# Antibody Fv designs against Bacteroidota ClpS

The target is the Clp protease adaptor ClpS from Bacteroidota: MATFIQNSIRDYEDPKRKYEEDVLVLDEVDDVYKLILHNDDIHTFDEVINALIEICNHDLLQAEQCTMLVHYKGKCTVKTGSMDLLKPMHEKLIARSLTSEIV

Starting Fv, numbered sequentially along each of its heavy and light chains: VH: EVQLVESGAEVKKPGSSVKVSCKASGGFSEMSITSWVRQAPGQGLEWMGGIIPEFGLINYAQKFQGRVTITADRSTSTVYMELSGLRSEDTAVYYCARHHFKEDPEDGILWGRGTLVTVSS VL: QSVLTQPPSASGTPGQRVTISCSGSSSYFGLRSFYWYQQLPGTAPKLLIYRNNKRHSGVPDRFSGSKSGTSASLAISGLRSEDEADYYCATLSLVRVVWVFGGGTKLTVL

Predicted complex (target, then binder):
Amino acid sequence: MATFIQNSIRDYEDPKRKYEEDVLVLDEVDDVYKLILHNDDIHTFDEVINALIEICNHDLLQAEQCTMLVHYKGKCTVKTGSMDLLKPMHEKLIARSLTSEIV
Amino acid sequence: EVQLVESGAEVKKPGSSVKVSCKASGGFSEMSITSWVRQAPGQGLEWMGGIIPEFGLINYAQKFQGRVTITADRSTSTVYMELSGLRSEDTAVYYCARHHFKEDPEDGILWGRGTLVTVSS
Amino acid sequence: QSVLTQPPSASGTPGQRVTISCSGSSSYFGLRSFYWYQQLPGTAPKLLIYRNNKRHSGVPDRFSGSKSGTSASLAISGLRSEDEADYYCATLSLVRVVWVFGGGTKLTVL
């Protein structure tokens, strides 16, 4: 069989080879997540701003912008990246009783 | 490309009001602060106030509180500044300036060409 | 009230390095991002430096900005006659909806 012998079909570009290259590239790049901060009725603007600077490495302008989006629009993506990057940030936000999630 | 187009020069009498407009040629697209900044002859830049139309937020410099009104019409992408009780020292070039906040690290800042307002008897 | 103070004038000769200081009056400026504007005679101000040390598109690399605490500095190396202009530092706060300008520095190229 060509299947048993790798769809040896000969003539068409080896779909397995092409598929494997595509899959390999996707597997190496696909783990990009979003850390989202949600509004609450508890924290002040300054508390949220300081958390974003200290935990998410925002500069002040980024933190101000995200804080306003969280307050007026309900949520803001505050960081993107791998789970290894975002999980410690998420845990630190939760430790301050802020409402965050990774999606 | 977005440009800020201000209304034309005006000559006003003391005690009257002036209303200057500032239209974005590409429209309001995102969160931004639009400010009015004036410059009297031979003087520095003086911030008068600003507005964030998306959030309905407005602030005025203390010096102009009570005389300046800044408004926005989002449907026409236009911000207005009205200054009342004009005096000769209000003779200046009035700029609008817009600062777009983006995740991209380059902040977009645009300035209008300025509107000369002359207050004379 | 929060004030940014600049020297009213500065001067240099072609090829020199010139610095223009911008001092914040209070701790308010400690976390603020500083902006620098160039204003040529008869024109609107143009952005040179944003967020303390980043050059706006098209600005030559002989312009640089820095921040230390509540103060900022603009440096112009390889000074040229076309650099003769007024220079303003500024800070912007989104949550306060306020823009603070320095008094401006007139740079003369001798």
């Amino acid at each position: 069989m060509a299947t048993f012998i790798q769809n040896s079909i000969r003539d068409y570009e080896d779909p397995k080879r092409k598929y494997e290259e595509d899959v390999l590239v996707l597997d190496e790049v696909d783990d990009v997540y979003k850390l989202i901060l949600h509004n609450d009725d508890i924290h002040t603007f300054d508390e949220v701003i300081n958390a974003l600077i200290e935990i998410c490495n925002h500069d002040l302008l980024q933190a101000e912008q995200c804080t306003m989006l969280v307050h007026y629009k309900g949520k803001c993506t505050v960081k993107t990246g791998s789970m290894d990057l975002l999980k410690p940030m998420h845990e630190k936000l939760i430790a301050r009783s802020l409402t965050s999630e990774i999606v | 490309e977005v440009q800020l187009v201000e209304s034309g020069a005006e000559v006003k009498k003391p005690g009257s009001s002036v209303k200057v407009s500032c239209k974005a040629s590409g429209g309001f697209s995102e969160m931004s602060i639009t400010s009015w900044v004036r410059q009297a002859p031979g003087q520095g830049l003086e911030w008068m106030g600003g507005i964030i139309p998306e959030f309905g937020l407005i602030n005025y410099a203390q010096k102009f509180q009570g005389r300046v009104t800044i408004t926005a019409d989002r449907s026409t992408s236009t911000v207005y500044m009205e200054l009342s009780g004009l005096r000769s020292e209000d003779t200046a070039v009035y700029y609008c300036a817009r600062h777009h906040f983006k995740e991209d690290p380059e902040d977009g800042i645009l300035w209008g060409r300025g509107t000369l307002v002359t207050v004379s008897s | 009230q929060s004030v940014l103070t600049q020297p009213p004038s500065a001067s240099g000769t072609p090829g020199q390095r010139v610095t223009i200081s911008c001092s914040g009056s209070s701790s308010y400026f400690g976390l603020r991002s500083f902006y620098w504007y160039q204003q040529l005679p008869g024109t609107a101000p143009k952005l040179l430096i944003y967020r303390n040390n980043k050059r706006h598109s098209g600005v030559p690399d002989r312009f640089s900005g820095s921040k230390s605490g509540t103060s900022a500095s603009l440096a112009i190396s390889g000074l040229r006659s076309e650099d003769e202009a007024d220079y303003y530092c500024a800070t912007l706060s989104l949550v306060r909806v306020v823009w603070v300008f320095g008094g401006g520095t007139k740079l003369t190229v001798l």

All structures and binding effects here are predictions from computer-built interfaces, not measurements.

Mutant 1. With light Arg32Met, Arg51Tyr and Leu94Ile, predicted affinity decreases from the starting design, which remains the template. The mutant cannot be placed reliably. In the template, light Arg32 and Arg51 form salt bridges with target Glu64 and Asp59, and light Leu94 lies against target Glu64, Gln65 and Met68. Removing both positive charges beside these acids may explain the decline.

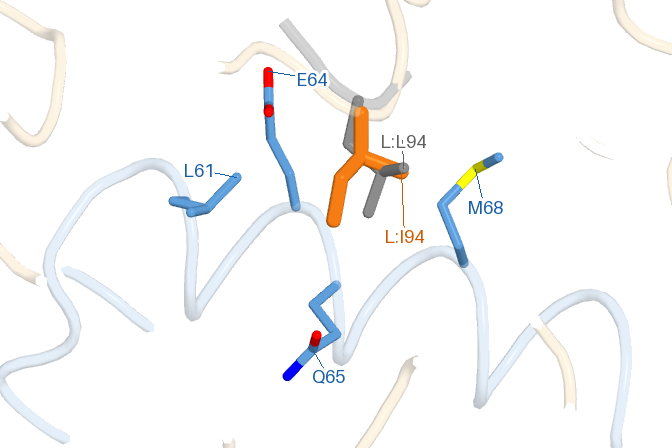
Light Leu94Ile near target Leu61, Glu64, Gln65 and Met68, with the old side chain gray, the new one orange and target residues blue. Throughout, dashed lines are the polar contacts of just the one model drawn; the text goes by what most predictions agree on, which may be fewer bonds.

Mutant 2. Heavy Glu54Tyr with light Leu31Phe and Val95Asp is strongly disfavored by the calculation. The new contacts are uncertain. Tyrosine cannot keep the heavy Glu54 salt bridge to target Lys73, and light Asp95 would put a negative charge where valine meets target Phe45, Glu64 and Met68. Either could be costly, while light Leu31 only grazes the target.

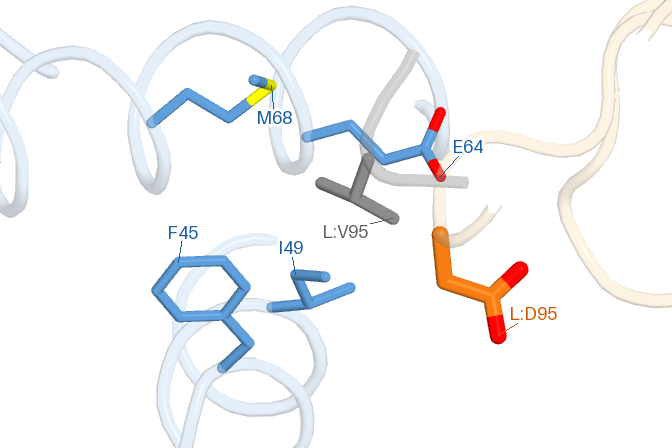
Light Val95Asp overlaid on the template pose, with target Phe45, Ile49, Glu64 and Met68.

Mutant 3. Combining heavy Leu57Asp and Phe101Trp with light Leu94Phe gives a poorer predicted binder. No dependable pose emerges. In the template, heavy Leu57 touches target Tyr72, and heavy Phe101 rests on target Leu61 and Gln65. Aspartate may suit the tyrosine ring poorly, and the larger aromatics may crowd the target helix.

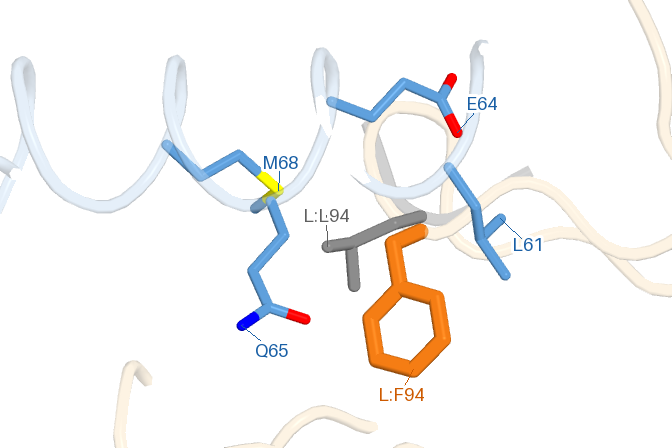
Light Leu94Phe overlaid on the template pose, with target Leu61, Glu64, Gln65 and Met68.

Mutant 4. Heavy Lys102Tyr with light Arg32Gly and Leu94Ile leaves predicted affinity about unchanged, and the template stays. In a shifted pose, light Gly32 gives up the salt bridge to target Glu64. Light Ile94 keeps the backbone hydrogen bond to that residue and contacts target Leu61, Gln65 and Met68, while heavy Tyr102 remains peripheral. This tolerance makes light Arg51Tyr the likelier liability in mutant 1.

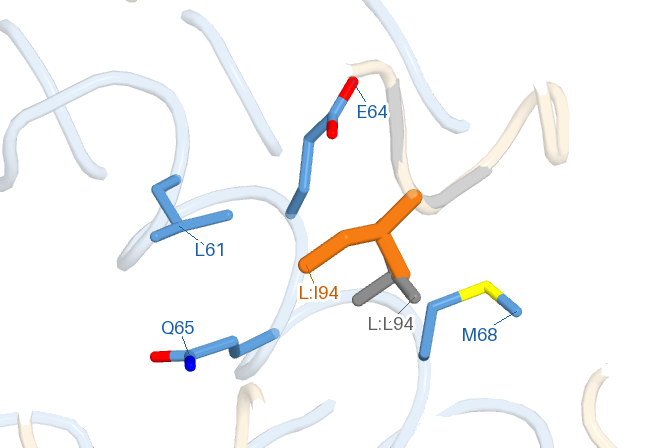
Light Leu94Ile with the template overlaid on the new pose, beside target Leu61, Glu64, Gln65 and Met68.

Mutant 5. Heavy Ile58Thr with light Gly30Arg is computed to be favorable and becomes the template. Neither position contacts the target consistently, before or after. The pose shifts, but the contacts do not explain the gain.

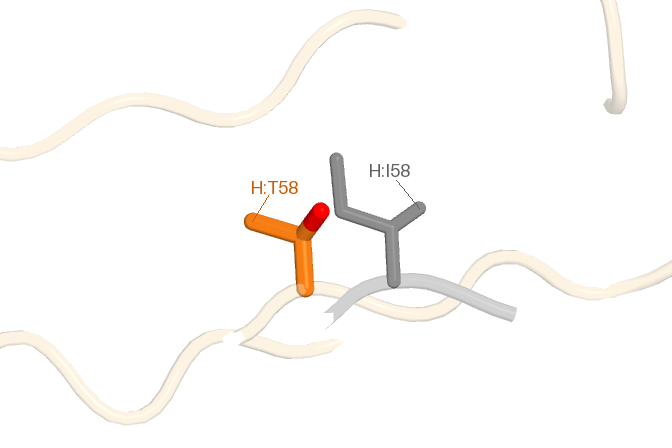
Heavy Ile58Thr, with no target residue close enough to draw.

Mutant 6. Heavy Ile109Ala with light Arg32Gly and Leu92Ile is expected to enhance affinity, and all three carry forward. The pose moves again. Light Gly32 loses the salt bridge to target Glu64 and most contact with target Leu60, so these appear dispensable. Light residue 92 still skims target Leu61 and Glu64, and heavy residue 109 has no lasting contact. The source of the gain is unclear.

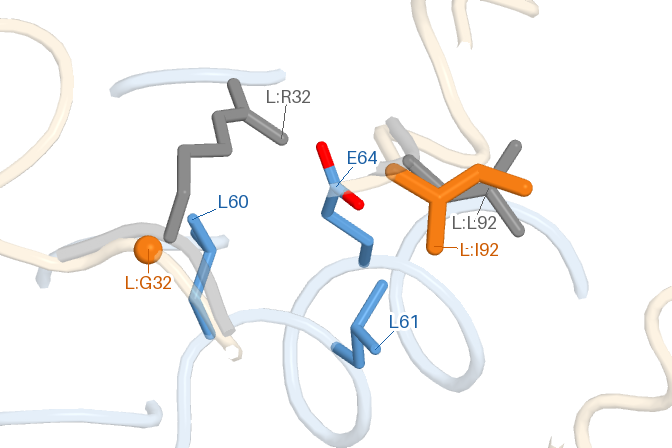
Light Arg32Gly and Leu92Ile beside target Leu60, Leu61 and Glu64.

Mutant 7. Heavy Ser29Pro with Gly108Thr is computed to be roughly neutral and is not kept. Neither site engages the target in either design. The pose shifts and light Leu31 comes off target Leu60, with little apparent consequence.

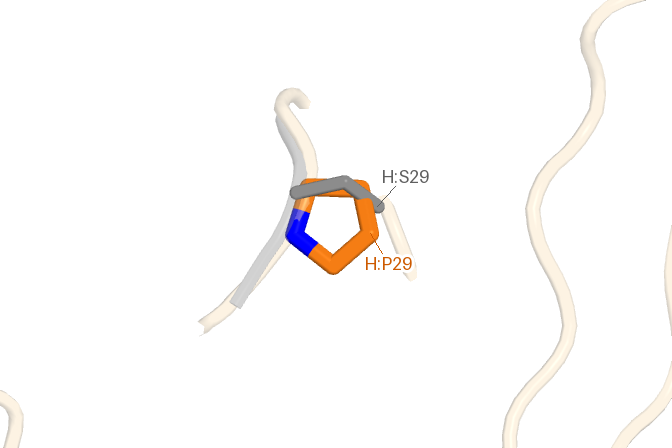
Heavy Ser29Pro with the template overlaid on the new pose and no target residue close enough to draw.

Mutant 8. With heavy Phe55Arg and light Ser33Asn, predicted affinity decreases sharply. Heavy Phe55 spans target Met68 and Tyr72, whereas arginine keeps only Tyr72, and heavy Met31 also loses Met68. Light Asn33 makes fuller contact with target Leu61 than serine does. Poorer coverage of the hydrophobic methionine plausibly outweighs that addition.

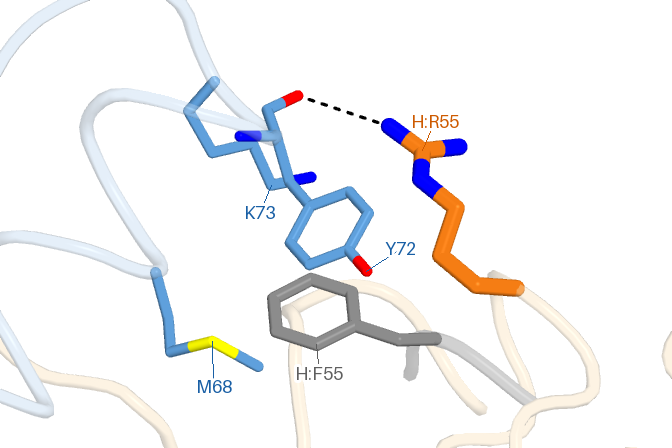
Heavy Phe55Arg beside target Met68, Tyr72 and Lys73.

Mutant 9. Heavy Ile52Asp with light Ser93Thr and Val95Lys is computed to be highly unfavorable. Its binding geometry is unresolved. Light Val95 normally sits among target Phe45, Ile49, Glu64 and Met68, a largely nonpolar patch that may reject lysine as well as aspartate. Heavy Asp52 could also bring charge near target Met68, and light Thr93 could disturb the serine's hydrogen bond to target Glu64.

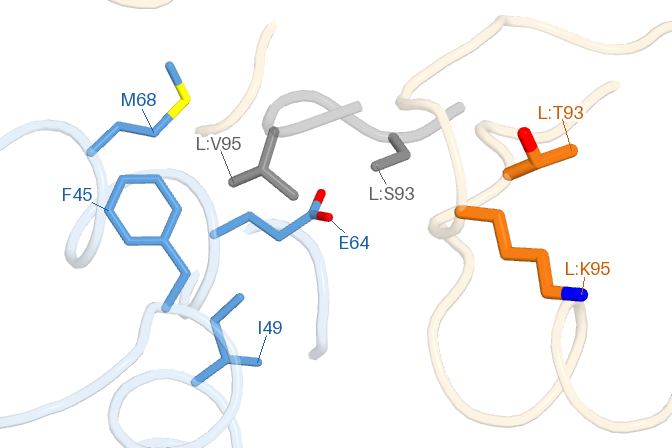
Light Val95Lys and Ser93Thr overlaid on the template pose, with target Phe45, Ile49, Glu64 and Met68.

Mutant 10. Heavy Glu54Gln with light Tyr35Asn and Leu94Thr yields a much poorer predicted binder. The model settles on no trustworthy placement. Glutamine removes the charge that pairs with target Lys73, and threonine offers target Met68 less nonpolar surface than leucine. Light Tyr35 only brushes target Leu61. The effects cannot be separated.

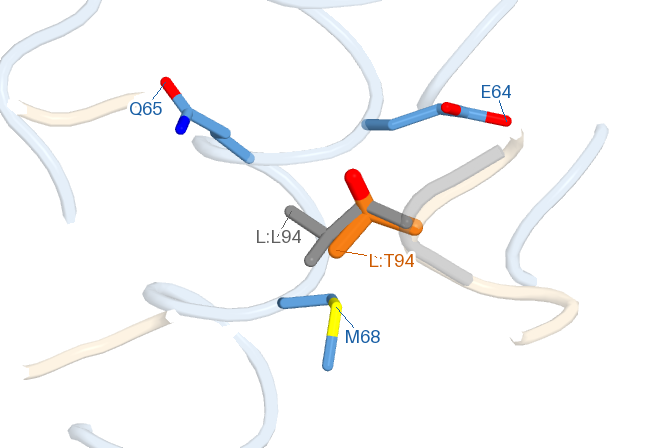
Light Leu94Thr beside target Glu64, Gln65 and Met68.

Mutant 11. Heavy Phe55Ser and Lys102Asn with light Arg51His are expected to reduce affinity greatly. Heavy Ser55 hydrogen-bonds to target Tyr72 but abandons Met68, and light His51 keeps target Leu61 without the Asp59 salt bridge. As the pose shifts, heavy Leu57 and Phe101 lose their contacts. New ones, including a backbone hydrogen bond between heavy Asn102 and target Gln65, apparently do not compensate.

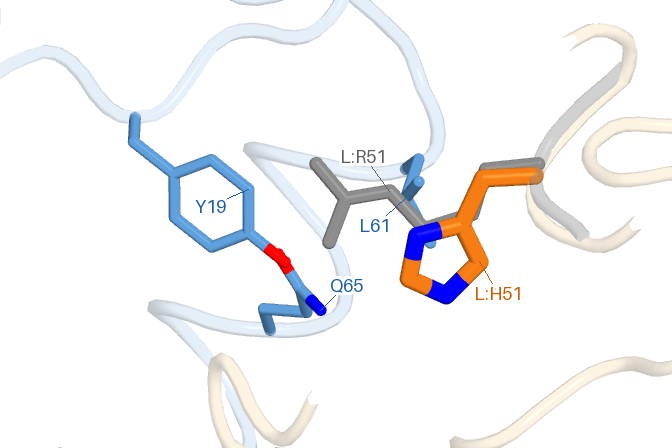
Light Arg51His with the template overlaid on the new pose, beside target Tyr19, Leu61 and Gln65.

Mutant 12. Heavy His99Asn, Lys102Ser and Gly108Thr together give a better predicted binder, which becomes the template. None of the new residues holds a contact with the target, and lysine's faint touch on target Gln65 disappears. Heavy Glu103 now approaches the like-charged target Asp59, and light Leu31 leaves target Leu60. These changes do not account for the gain, which might arise within the heavy CDR3 loop.

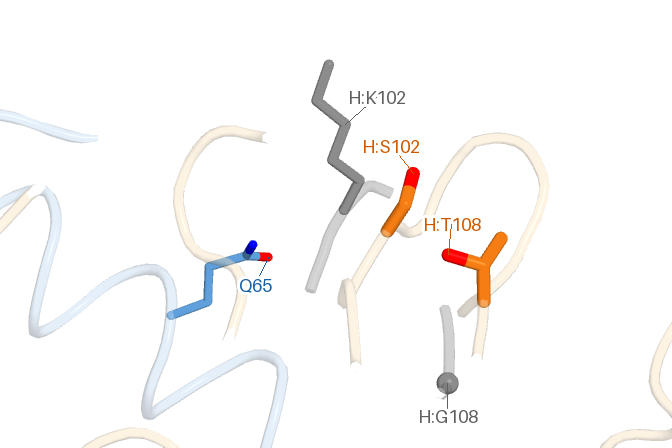
Heavy Lys102Ser and Gly108Thr, with target Gln65.

Mutant 13. The calculation heavily disfavors heavy Phe55Met with light Ser33Ala and Leu94Ala. Light Ala94 retains the backbone hydrogen bond to target Glu64 but loses leucine's packing, while light Ala33 still meets target Leu61. Heavy Met55 keeps target Met68 and trades Tyr72 for Phe45 and His71. The altered pose brings other heavy residues to Tyr72 but breaks the salt bridge between heavy Glu54 and target Lys73. Side-chain shape seems to matter as well as hydrophobicity.

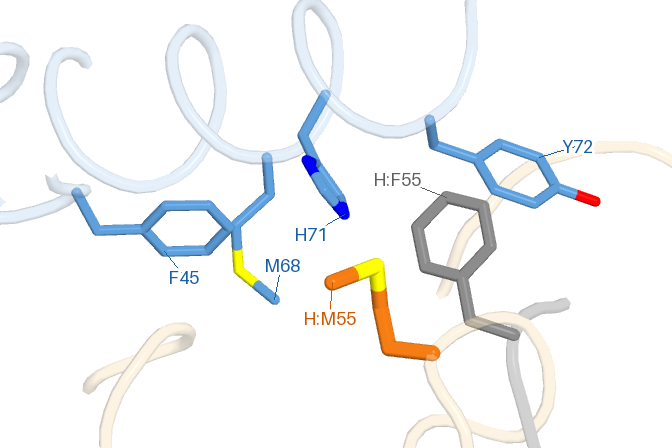
Heavy Phe55Met beside target Phe45, Met68, His71 and Tyr72.

Mutant 14. For heavy Glu103Asp with light Arg51Phe and Ile92Leu, predicted affinity decreases steeply. In a changed pose, heavy Asp103 leaves target Asp59 and Gln62 and just reaches target Arg10. Light Leu92 stays marginal, and heavy Ile52 loses target Met68. Light Phe51, like histidine earlier, contacts target Leu61 but cannot pair with Asp59, again suggesting that the charge matters.

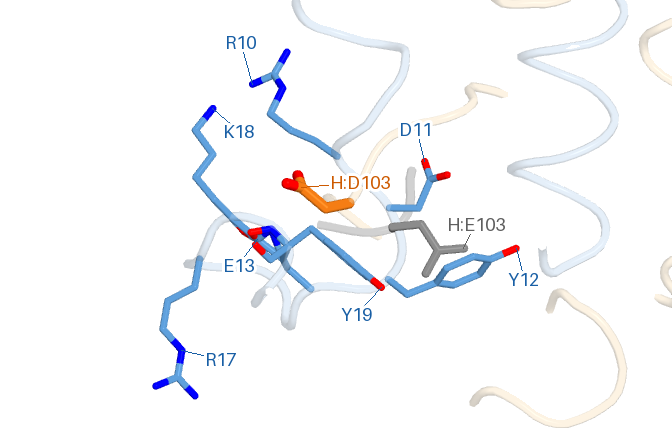
Heavy Glu103Asp with the template overlaid on the new pose, near target Arg10, Asp11, Tyr12, Glu13 and Arg17 to Tyr19.

Mutant 15. Heavy Gly56Asp with light Ser93Arg and Arg96Leu makes little predicted difference, so the template stands. Light Arg93 replaces serine's hydrogen bond to target Glu64 with a salt bridge, and light Val95 gains a backbone hydrogen bond there. Light residue 96 loses slight contacts with target Asp46 and Glu64, heavy Leu57 leaves target Tyr72, and heavy Asp56 stays clear of the target. Gains and losses may cancel.

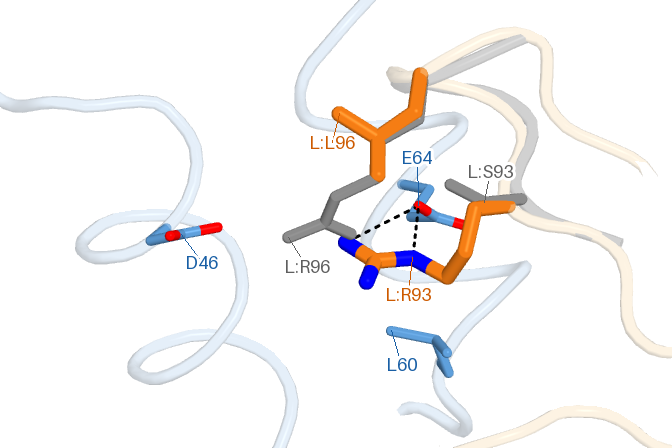
Light Ser93Arg and Arg96Leu with the template overlaid on the new pose, beside target Asp46, Leu60 and Glu64.

Mutant 16. Heavy Ile52Ser and Phe101Asn with light Tyr35Lys are computed to be very unfavorable. Heavy Ser52 no longer reaches target Met68, and light Lys35 and Ser33 both lose target Leu61. Heavy Asn101 still touches that leucine but lacks the backbone hydrogen bond to target Gln65. Polar replacements probably leave both hydrophobic target residues poorly covered.

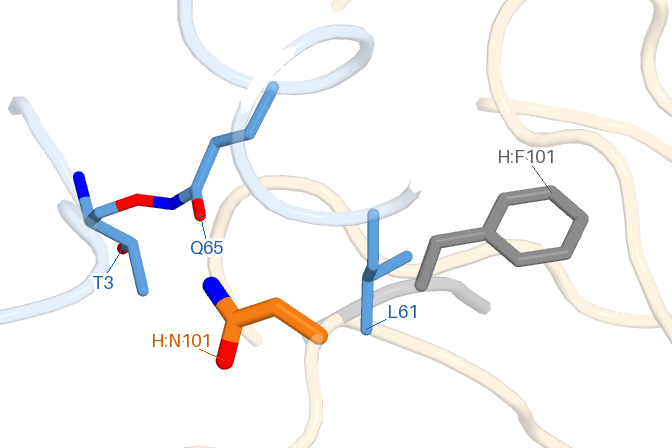
Heavy Phe101Asn beside target Thr3, Leu61 and Gln65.

The best design is mutant 12, a far better predicted binder than the start, with a moderately confident interface. It carries heavy Ile58Thr, His99Asn, Lys102Ser, Gly108Thr and Ile109Ala, plus light Gly30Arg, Arg32Gly and Leu92Ile.

Its sequence is: VH: EVQLVESGAEVKKPGSSVKVSCKASGGFSEMSITSWVRQAPGQGLEWMGGIIPEFGLTNYAQKFQGRVTITADRSTSTVYMELSGLRSEDTAVYYCARNHFSEDPEDTALWGRGTLVTVSS VL: QSVLTQPPSASGTPGQRVTISCSGSSSYFRLGSFYWYQQLPGTAPKLLIYRNNKRHSGVPDRFSGSKSGTSASLAISGLRSEDEADYYCATISLVRVVWVFGGGTKLTVL

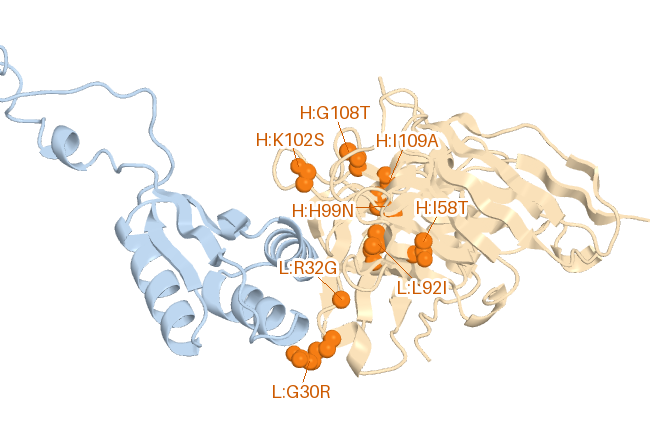
The final complex, with the target pale blue, the binder pale orange and side chains that differ from the start as orange spheres.

The predictions favor preserving the central contacts while varying their surroundings, although no substitution was tested alone. Target Met68 suits nonpolar cover from heavy Met31, Ile52 and Phe55 and light Leu94 and Val95. Heavy Phe55 also reaches target Tyr72, and light Val95 meets target Phe45 and Ile49. Target Leu61 suits the aromatic heavy Phe101 and light Tyr35.

Around this core, the calculations favor positive light Arg51 opposite target Asp59 and negative heavy Glu54 opposite target Lys73. Target Glu64 takes a backbone hydrogen bond from light residue 94, where leucine or isoleucine fits, and accepts serine or arginine at light 93. The modelled results argue against neutralizing light 51 or heavy 54, charging light 95, replacing heavy Phe55, or putting small or polar side chains at the other hydrophobic contacts.